# Antibody Fv design against a Vibrionaceae carboxymuconolactone decarboxylase family protein

Target sequence: MSERYLKGAEKLNELEPNGANNLIDAFNEVCPDLAKYTIEYPFGDILQRDGLDYRTRELVTIAALTALGNCQPQLNGHINGALNIGCTQKEITEVILQMSVYAGFPAAINGMTVAKEVFESRNEISV

Starting Fv: VH: QVQLVQSGAEVKKPGASVKVSCKASGYTFTYYPIHWVRQAPGQGLEWMGYINPYFNHAKYNEKFRGKATMTSDTSASTAYMELSSLRSDDTAVYYCARELYYRGFFGYWGQGTTVTVSS VL: DIVMTQSPSTLSASVGDRVTITCKASQDIKKYLAWYQQKPGKAPKLLISDATKLLSGVPSRFSGSGSGTEFTLTISSLQPDDFATYFCQQYYNYPYTFGQGTKLEIK

The predicted pose of the binder on its target:
């Protein structure tokens, strides 16, 4: 396995234990390269760069997925991941709320609806 | 509120098969895998695998590959596990479970389905 | 597979006692360990995640410690409701594996 792959898998697994293996398993029969590139490039290359810490990168990702729309499964996964690495519910809601300005209220409402479901699932730990 | 409700107890003869259901409610079904965990009488817990309804993909503990088949019906928010070629040592309680938040531990459990295999 | 070994298998104790249950992993699992309580005829109940994080609604007399290969669950002042079987579970790697269980009985 490449150095990019090994570093990428470790980085993804910080968000979700076994995340790299889960992604490989999901696409192994159809397109293994999609999973490989998702591990190597975003997590192995981009997220290894200096300049933004992992918490900040996840908040940026949540903003982008909220603004794009139609990414609810990925947004759900990244909100969970952000909380797992130490982002707060308050930080996440502020990021999504800000997208009402730049992507409009429908995008912000849809994103906040995903966040609400995540927070409800995690209420055994959160306030 | 997240709930997992399983199908009722089953009594089967050796060689038969059984299909256990797990109906999920209180969350978006495709967002989380459903895991299956067994507990033989008087024994500990064994992770069997999961079905991920978003990818329509099952992952198995190798011990149960060929014995168990895990599927889901997204329109019914229901996961299924079928056990084939039943033997007496397949007698156990079978639980479905969901991870609390993508970290590999289980915050939500079904009530369990007892499968008894006797001649 | 990562083997999880609990000790003791059975523990007899009285209300008010401090009890400690140990879980050993066959390899480094970092902090990826959960503790469950199970009463007869019921599903397991999650108590502790990431070795030390107490779930909301779980009494503060429960605590977890450890990392790497050795972990402990401690109940600081045993209550009647705490007599149950306790399991550890690793989620560092597939297959996920559980300890064999520790039955906590009233003396």
């Amino acid at each position: 396995m490449s150095e990019r792959y090994l570093k990428g898998a470790e980085k993804l697994n910080e968000l979700e234990p076994n995340g790299a293996n889960n992604l490989i398993d999901a696409f192994n029969e159809v397109c293994p390269d999609l999973a490989k590139y998702t591990i190597e490039y975003p997590f192995g290359d981009i997220l290894q760069r200096d300049g933004l810490d992992y918490r900040t990168r996840e908040l940026v990702t949540i903003a982008a997925l909220t603004a794009l729309g139609n990414c609810q499964p990925q947004l759900n996964g990244h909100i969970n991941g952000a909380l797992n690495i130490g982002c707060t519910q308050k930080e996440i809601t502020e990021v999504i709320l800000q997208m009402s300005v730049y992507a409009g209220f429908p995008a912000a409402i849809n994103g906040m609806t995903v966040a609400k479901e995540v927070f409800e699932s995690r209420n055994e730990i959160s306030v | 509120q997240v709930q997992l409700v399983q199908s009722g107890a089953e009594v089967k003869k050796p060689g038969a098969s059984v299909k256990v259901s797990c109906k999920a409610s209180g969350y978006t079904f495709t967002y989380y895998p459903i895991h299956w965990v067994r507990q033989a009488p008087g024994q500990g817990l064994e992770w069997m695998g999961y079905i991920n309804p978003y990818f329509n993909h099952a992952k198995y503990n190798e011990k149960f590959r060929g014995k168990a088949t895990m599927t889901s019906d997204t329109s019914a928010s229901t996961a299924y596990m079928e056990l084939s070629s039943l033997r007496s040592d397949d007698t156990a309680v079978y639980y479905c479970a969901r991870e609390l938040y993508y970290r590999g531990f289980f915050g939500y459990w079904g009530q369990g389905t007892t499968v008894t295999v006797s001649s | 597979d990562i083997v999880m070994t609990q000790s003791p298998s059975t523990l007899s104790a009285s209300v008010g006692d401090r009890v400690t249950i140990t879980c050993k992993a066959s390899q480094d699992i970092k902090k990826y360990l959960a503790w469950y309580q199970q009463k007869p005829g019921k599903a397991p109940k999650l108590l502790i995640s990431d070795a030390t994080k107490l779930l909301s609604g779980v009494p503060s007399r429960f605590s977890g410690s450890g990392s790497g290969t050795e972990f402990t669950l401690t109940i600081s002042s045993l209550q009647p409701d705490d007599f149950a079987t306790y399991f550890c579970q690793q989620y560092y790697n597939y297959p996920y594996t559980f300890g064999q269980g520790t039955k906590l009985e009233i003396k």

All structures and binding outcomes here are computed predictions, and none has been measured.

## CDR-H1 and its neighbors

The first variant changes T to H at position H:28, Y to H at H:32, S to H at L:56 and Y to N at L:94 (H: and L: mark the sequentially numbered heavy and light chains; target residues have no prefix). Originally, H:T28, H:Y32 and L:Y94 hydrogen-bond to E117, N80 and N22 respectively, while L:S56 grazes N123 through I125. The variant ranks far lower than the start, which remains the running best. No reliable pose emerges, so the cause is unclear.

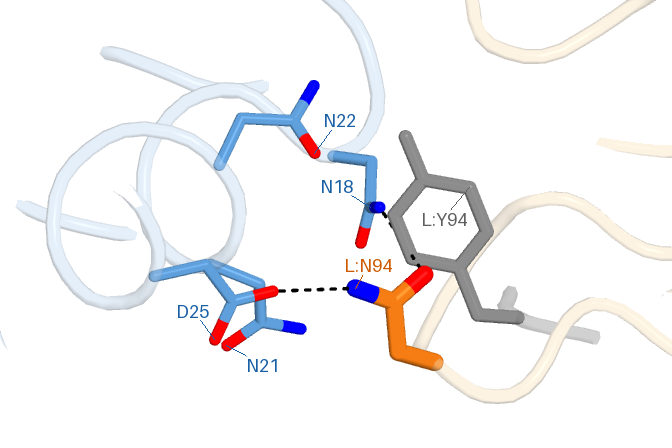
Y to N at L:94, with the old side chain gray, the new one orange, and target N18, N21, N22 and D25 blue. In every panel, a dashed line is a polar contact in that particular model; a bond that most other predictions lack is treated as absent in the text.

Next come Y to F at H:31 and H:54, N to S at L:93 and Y to T at L:94. H:Y31 rests against Q72, P73, N76 and E117, H:Y54 bonds to Q74, L:N93 grazes N18, and L:Y94 bonds to N22. The set is predicted to be harmless but no improvement, and is dropped. Both bonds disappear, perhaps offset by new packing, including H:F31 against V114.

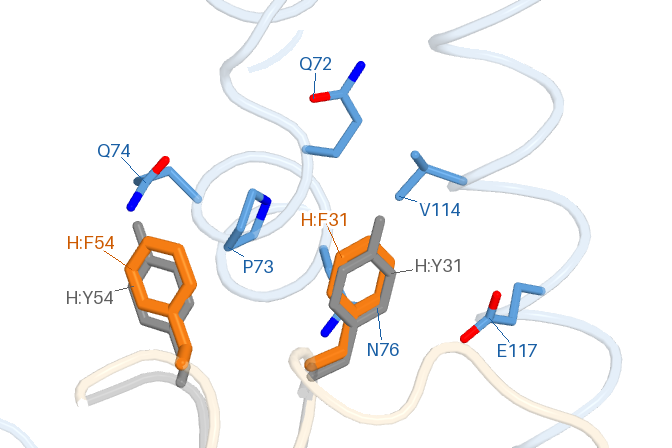
Y to F at H:31 and H:54, with Q72, P73, Q74 and N76.

Another variant combines Y to F at H:31 with P to I at H:53, F to I at H:55 and Y to H at L:91. H:P53 has no lasting contact, H:F55 covers A26 and F27, and L:Y91 brushes P17 and N18. Predicted binding weakens greatly. H:I55 reaches only A26, so lost aromatic packing may contribute.

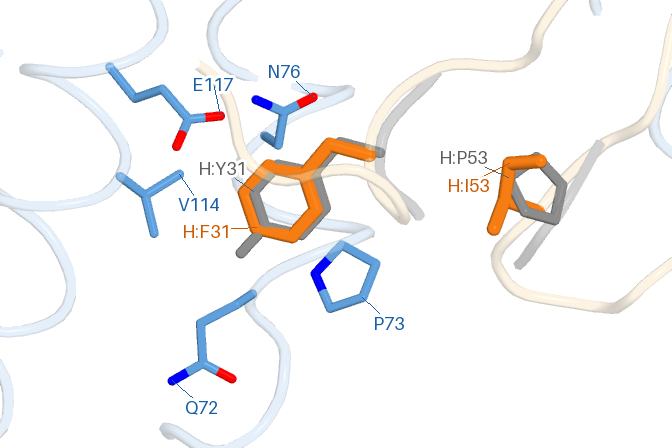
Y to F at H:31 and P to I at H:53, with Q72, P73 and N76.

On its own, Y to N at position H:31 replaces the ring lying across Q72, P73, N76 and E117. It is computed to be unfavorable. Asparagine hydrogen-bonds to N76 but loses the other partners, suggesting that broad coverage matters more here.

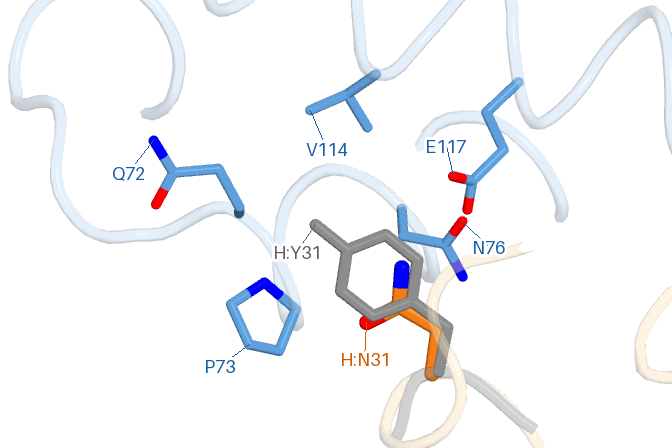
Y to N at H:31, with Q72, P73, N76 and E117.

The next mutations are Y to S at H:27, R to S at H:98, Y to Q at H:108 and L to K at L:55. H:Y27 skims E117, H:R98 bonds to S121, H:Y108 bonds to its backbone, and L:L55 lacks a regular partner. Together they are predicted to be very harmful. The complex cannot be modelled confidently; losing the hold on S121 is one possible cause.

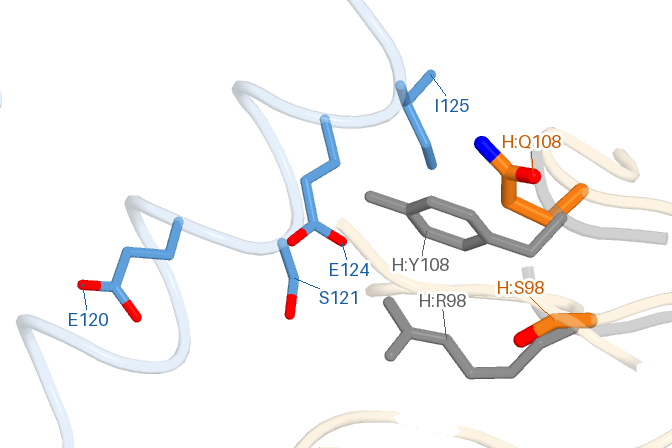
Y to Q at H:108 and R to S at H:98, with S121 and E124.

T to K at position H:28 alters a residue that bonds to E117 through both backbone and side chain. It ranks far lower, with no dependable pose. Although lysine complements glutamate's charge, the site probably needs threonine's short, well-placed hydroxyl.

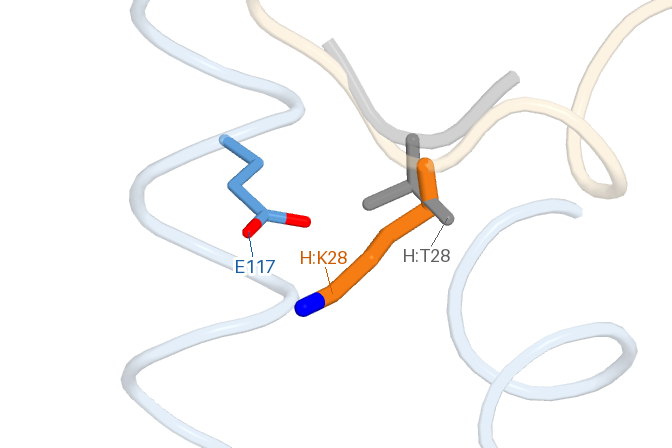
T to K at H:28, with E117.

Y to F at position H:31, now alone, removes the hydroxyl from the ring against Q72, P73, N76 and E117. It is predicted to strengthen binding and becomes the running best. The ring keeps those partners, H:Y27 settles against E117, and H:Y32 takes over the N76 hydrogen bond from H:Y102. The patch seems to suit a plain aromatic ring.

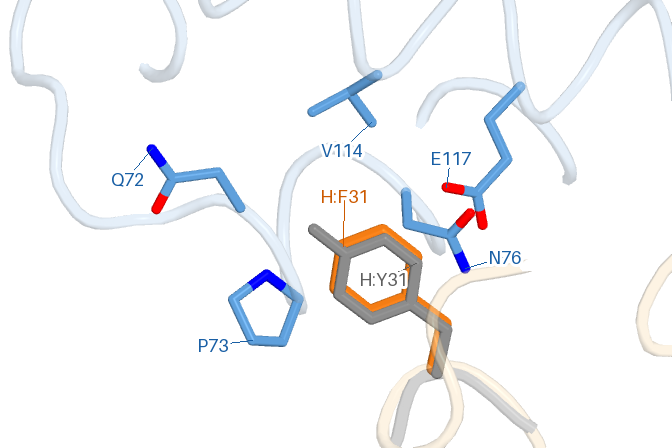
Y to F at H:31, with Q72, P73, N76 and E117.

On that background come Y to I at H:32, Y to F at H:50, L to D at L:55 and S to V at L:56. H:Y32 bonds to N76 and N80, H:Y50 bonds to N22, and both light-chain residues lie by I125. The combination is computed to be strongly unfavorable. Its placement is uncertain, though removing the tyrosine hydroxyls plausibly costs their bonds.

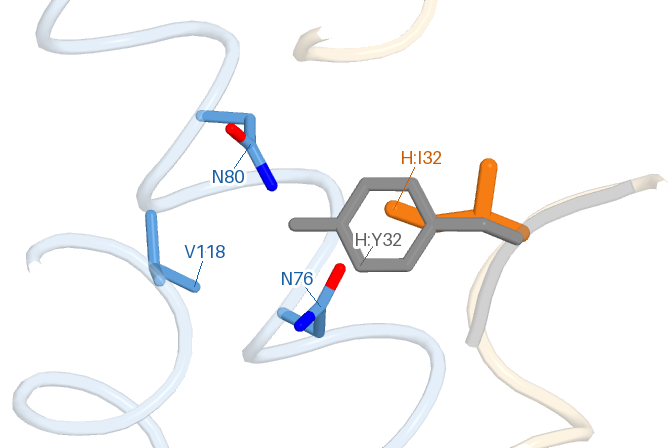
Y to I at H:32, with N76, N80 and V118.

Y to K at position H:27 replaces the ring now resting on E117. It is predicted to weaken binding sharply, and gives no trustworthy pose. The ring may support the loop's shape in a way flexible lysine cannot.

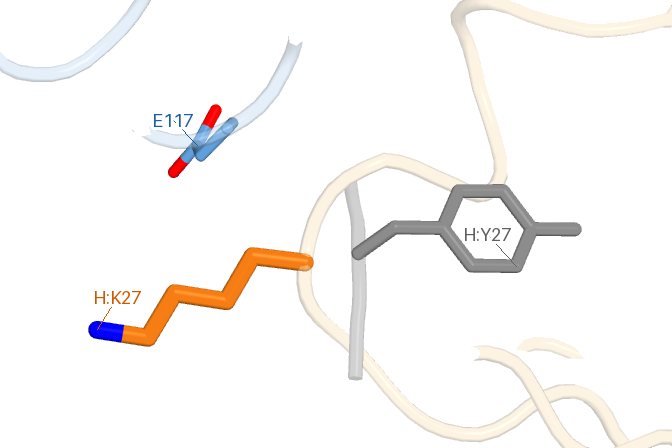
Y to K at H:27, with E117.

## CDR-H3 and the surrounding loops

The following variant makes Y to G at H:101, Y to N at H:102 and Y to I at L:92. H:Y101 leans on R122, H:Y102 covers G77 and N80, and the L:Y92 backbone bonds to N18. It ranks higher, and all three mutations carry forward. H:G101 retains a backbone bond to N84, H:N102 meets E16, and L:Y96 gains a bond to N18. Considerable packing is lost, so the contacts do not readily explain the gain.

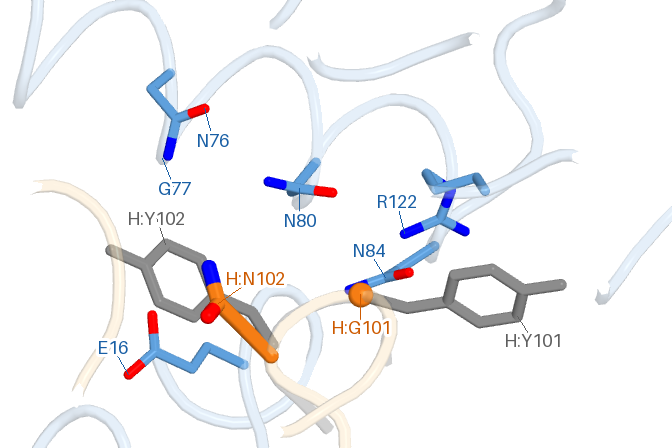
Y to N at H:102 and Y to G at H:101, with E16, N80, N84 and R122.

N to Q at position H:52 lengthens a side chain with no persistent target contact. The mutation is predicted to be neutral and is not kept. Glutamine also finds no partner, which probably explains the indifference.

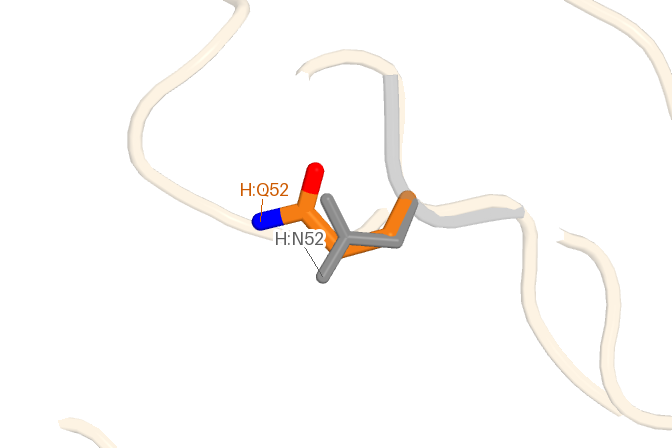
N to Q at H:52, with no target residue close enough to draw.

Y to I at H:54 is tried with N to S at L:93 and Y to S at L:94. H:Y54 touches P73 and bonds to Q74, L:N93 skims N18, and L:Y94 engages N18 and N22. The set is predicted to be harmful. H:I54 keeps P73, but L:S94 only brushes N18. Both bonds also vanish in the earlier harmless variant, so side-chain shape may matter more.

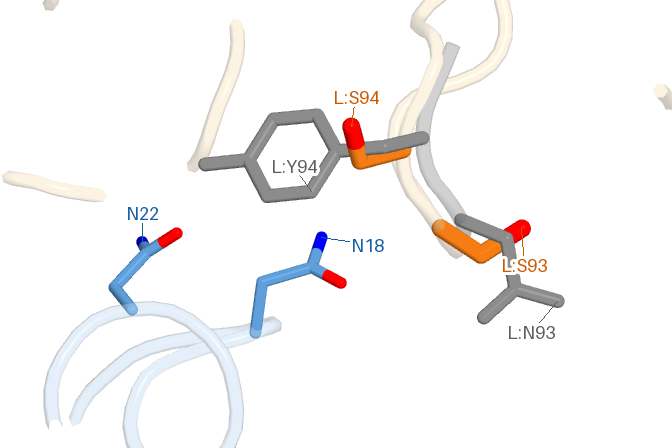
Y to S at L:94 and N to S at L:93, with N18 and N22.

Next, F to Y at H:31 and I to Y at L:92 accompany N to R at H:102. H:F31 covers Q72, P73 and N76, L:I92 grazes N18, and H:N102 touches E16. This variant ranks lower, despite a new salt bridge from H:R102 to E16. Restoring the less favored H:Y31 may account for part of the loss.

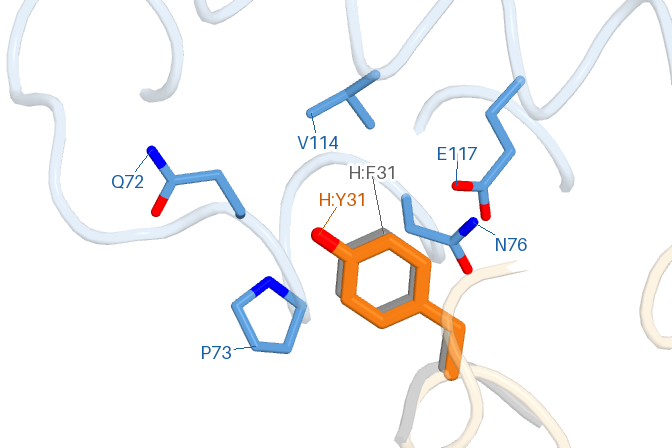
F to Y at H:31, with Q72, P73, N76 and E117.

Another set comprises Y to L at H:32, G to V at H:101 and G to T at H:107. H:Y32 bonds to N76 and N80, H:G101 bonds to N84, and H:G107 skims E124. Predicted binding is far weaker, and the pose is unresolved. Leucine's side chain cannot hydrogen-bond, and branched replacements for glycine may strain the loop.

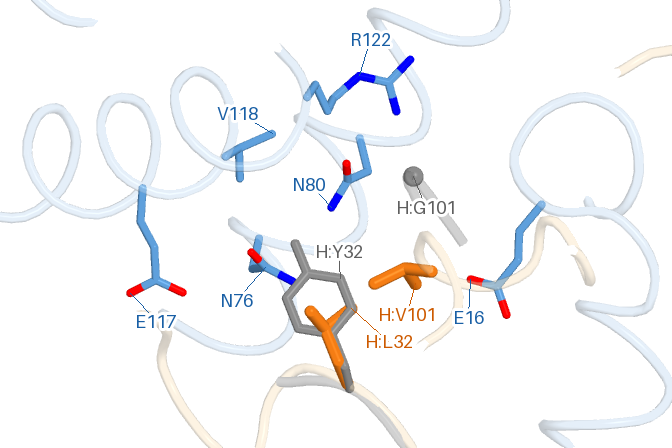
G to V at H:101 and Y to L at H:32, overlaid on the earlier design's pose, with N76, N80 and R122.

## CDR-H2 and the base of CDR-H3

P to I at H:53, H to R at H:57, K to R at H:59 and A to G at L:51 come together. H:H57 contacts D25 and A26, H:K59 forms a salt bridge with D25, and the other two lack stable contacts. The variant is computed to be favorable and becomes the running best. H:R57 adds a salt bridge to E29, while H:R59 keeps the D25 bridge and adds packing there. H:Y50 gains a bond to D25 as H:Y54 loses Q74. Arginine's reach probably suits this acidic helix, although no mutation is isolated.

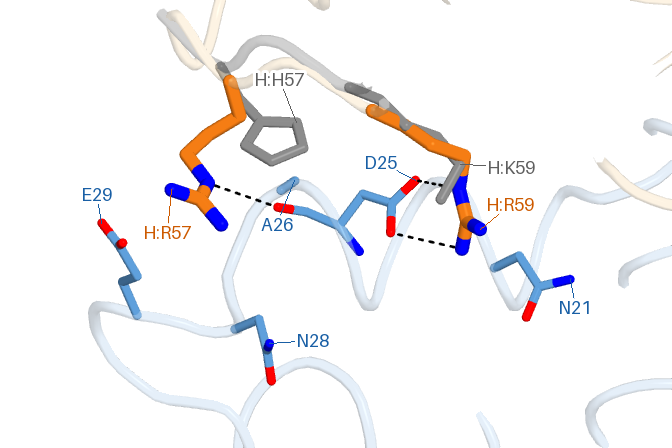
H to R at H:57 and K to R at H:59, with D25, A26 and E29.

A further variant makes Y to W at H:54, R to Y at H:57 and Y to Q at H:108. The outgoing residues contact P73, the acidic helix and the S121 backbone, respectively. It ranks much lower. H:W54 still meets P73, but the E29 bridge and S121 bond are gone, and either loss could contribute.

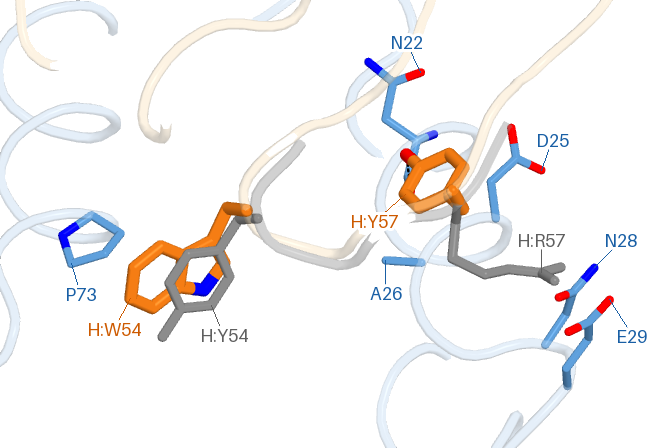
R to Y at H:57 and Y to W at H:54, with D25, A26, E29 and P73.

Y to D at H:32, G to S at H:101 and Y to W at H:108 replace residues that bond to N76 and N80, to N84, and to S121. The combination is predicted to be very harmful. H:S101 bonds to N80 and H:W108 to E124, but H:D32 disengages from the target, a loss that may outweigh those additions.

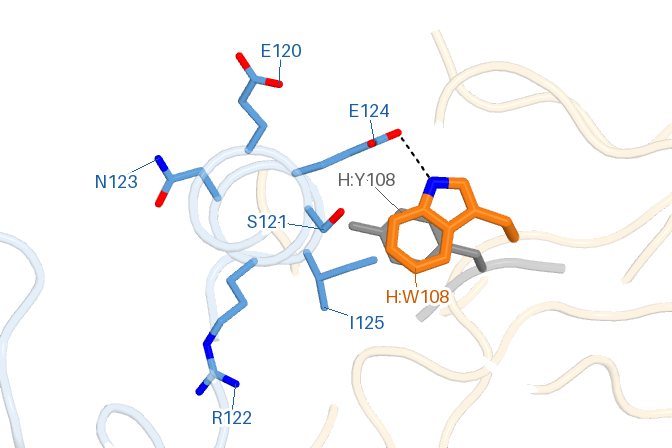
Y to W at H:108, with S121, E124 and I125.

## The whole interface

The overall best ranks far higher than the start and has a confidently predicted interface. It carries H:F31, H:I53, H:R57, H:R59, H:G101, H:N102, L:G51 and L:I92.

Final Fv: VH: QVQLVQSGAEVKKPGASVKVSCKASGYTFTFYPIHWVRQAPGQGLEWMGYINIYFNRARYNEKFRGKATMTSDTSASTAYMELSSLRSDDTAVYYCARELGNRGFFGYWGQGTTVTVSS VL: DIVMTQSPSTLSASVGDRVTITCKASQDIKKYLAWYQQKPGKAPKLLISDGTKLLSGVPSRFSGSGSGTEFTLTISSLQPDDFATYFCQQYINYPYTFGQGTKLEIK

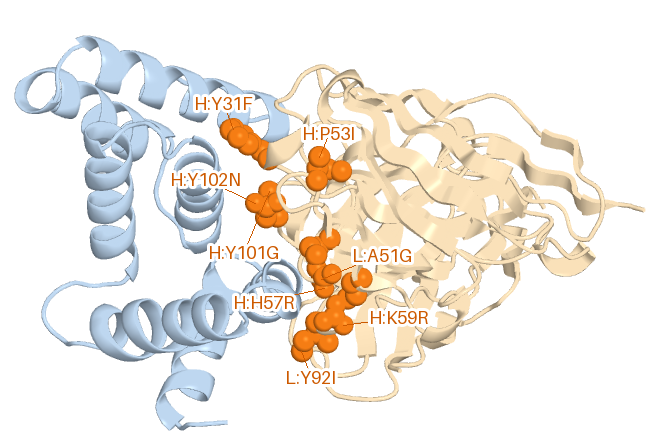
The final complex, with the target pale blue, the binder pale orange and side chains that differ from the start as orange spheres.

The clearest predicted preferences, from single mutations, lie in CDR-H1: tyrosine at H:27 and threonine at H:28 beside E117, and phenylalanine at H:31 over Q72, P73 and N76.

On the less direct evidence of combined mutations, the predictions favor hydrogen-bonding tyrosines at H:32 for N76 and N80 and at H:108 for S121. They also favor an aromatic ring at H:55 against A26 and F27, long positive side chains at H:57 and H:59 facing E29 and D25, and small residues at H:101 and H:102.

The predictions argue against lysine at H:27 or H:28, a small polar residue at H:31, and replacing H:Y32, since every variant that does so ranks far lower.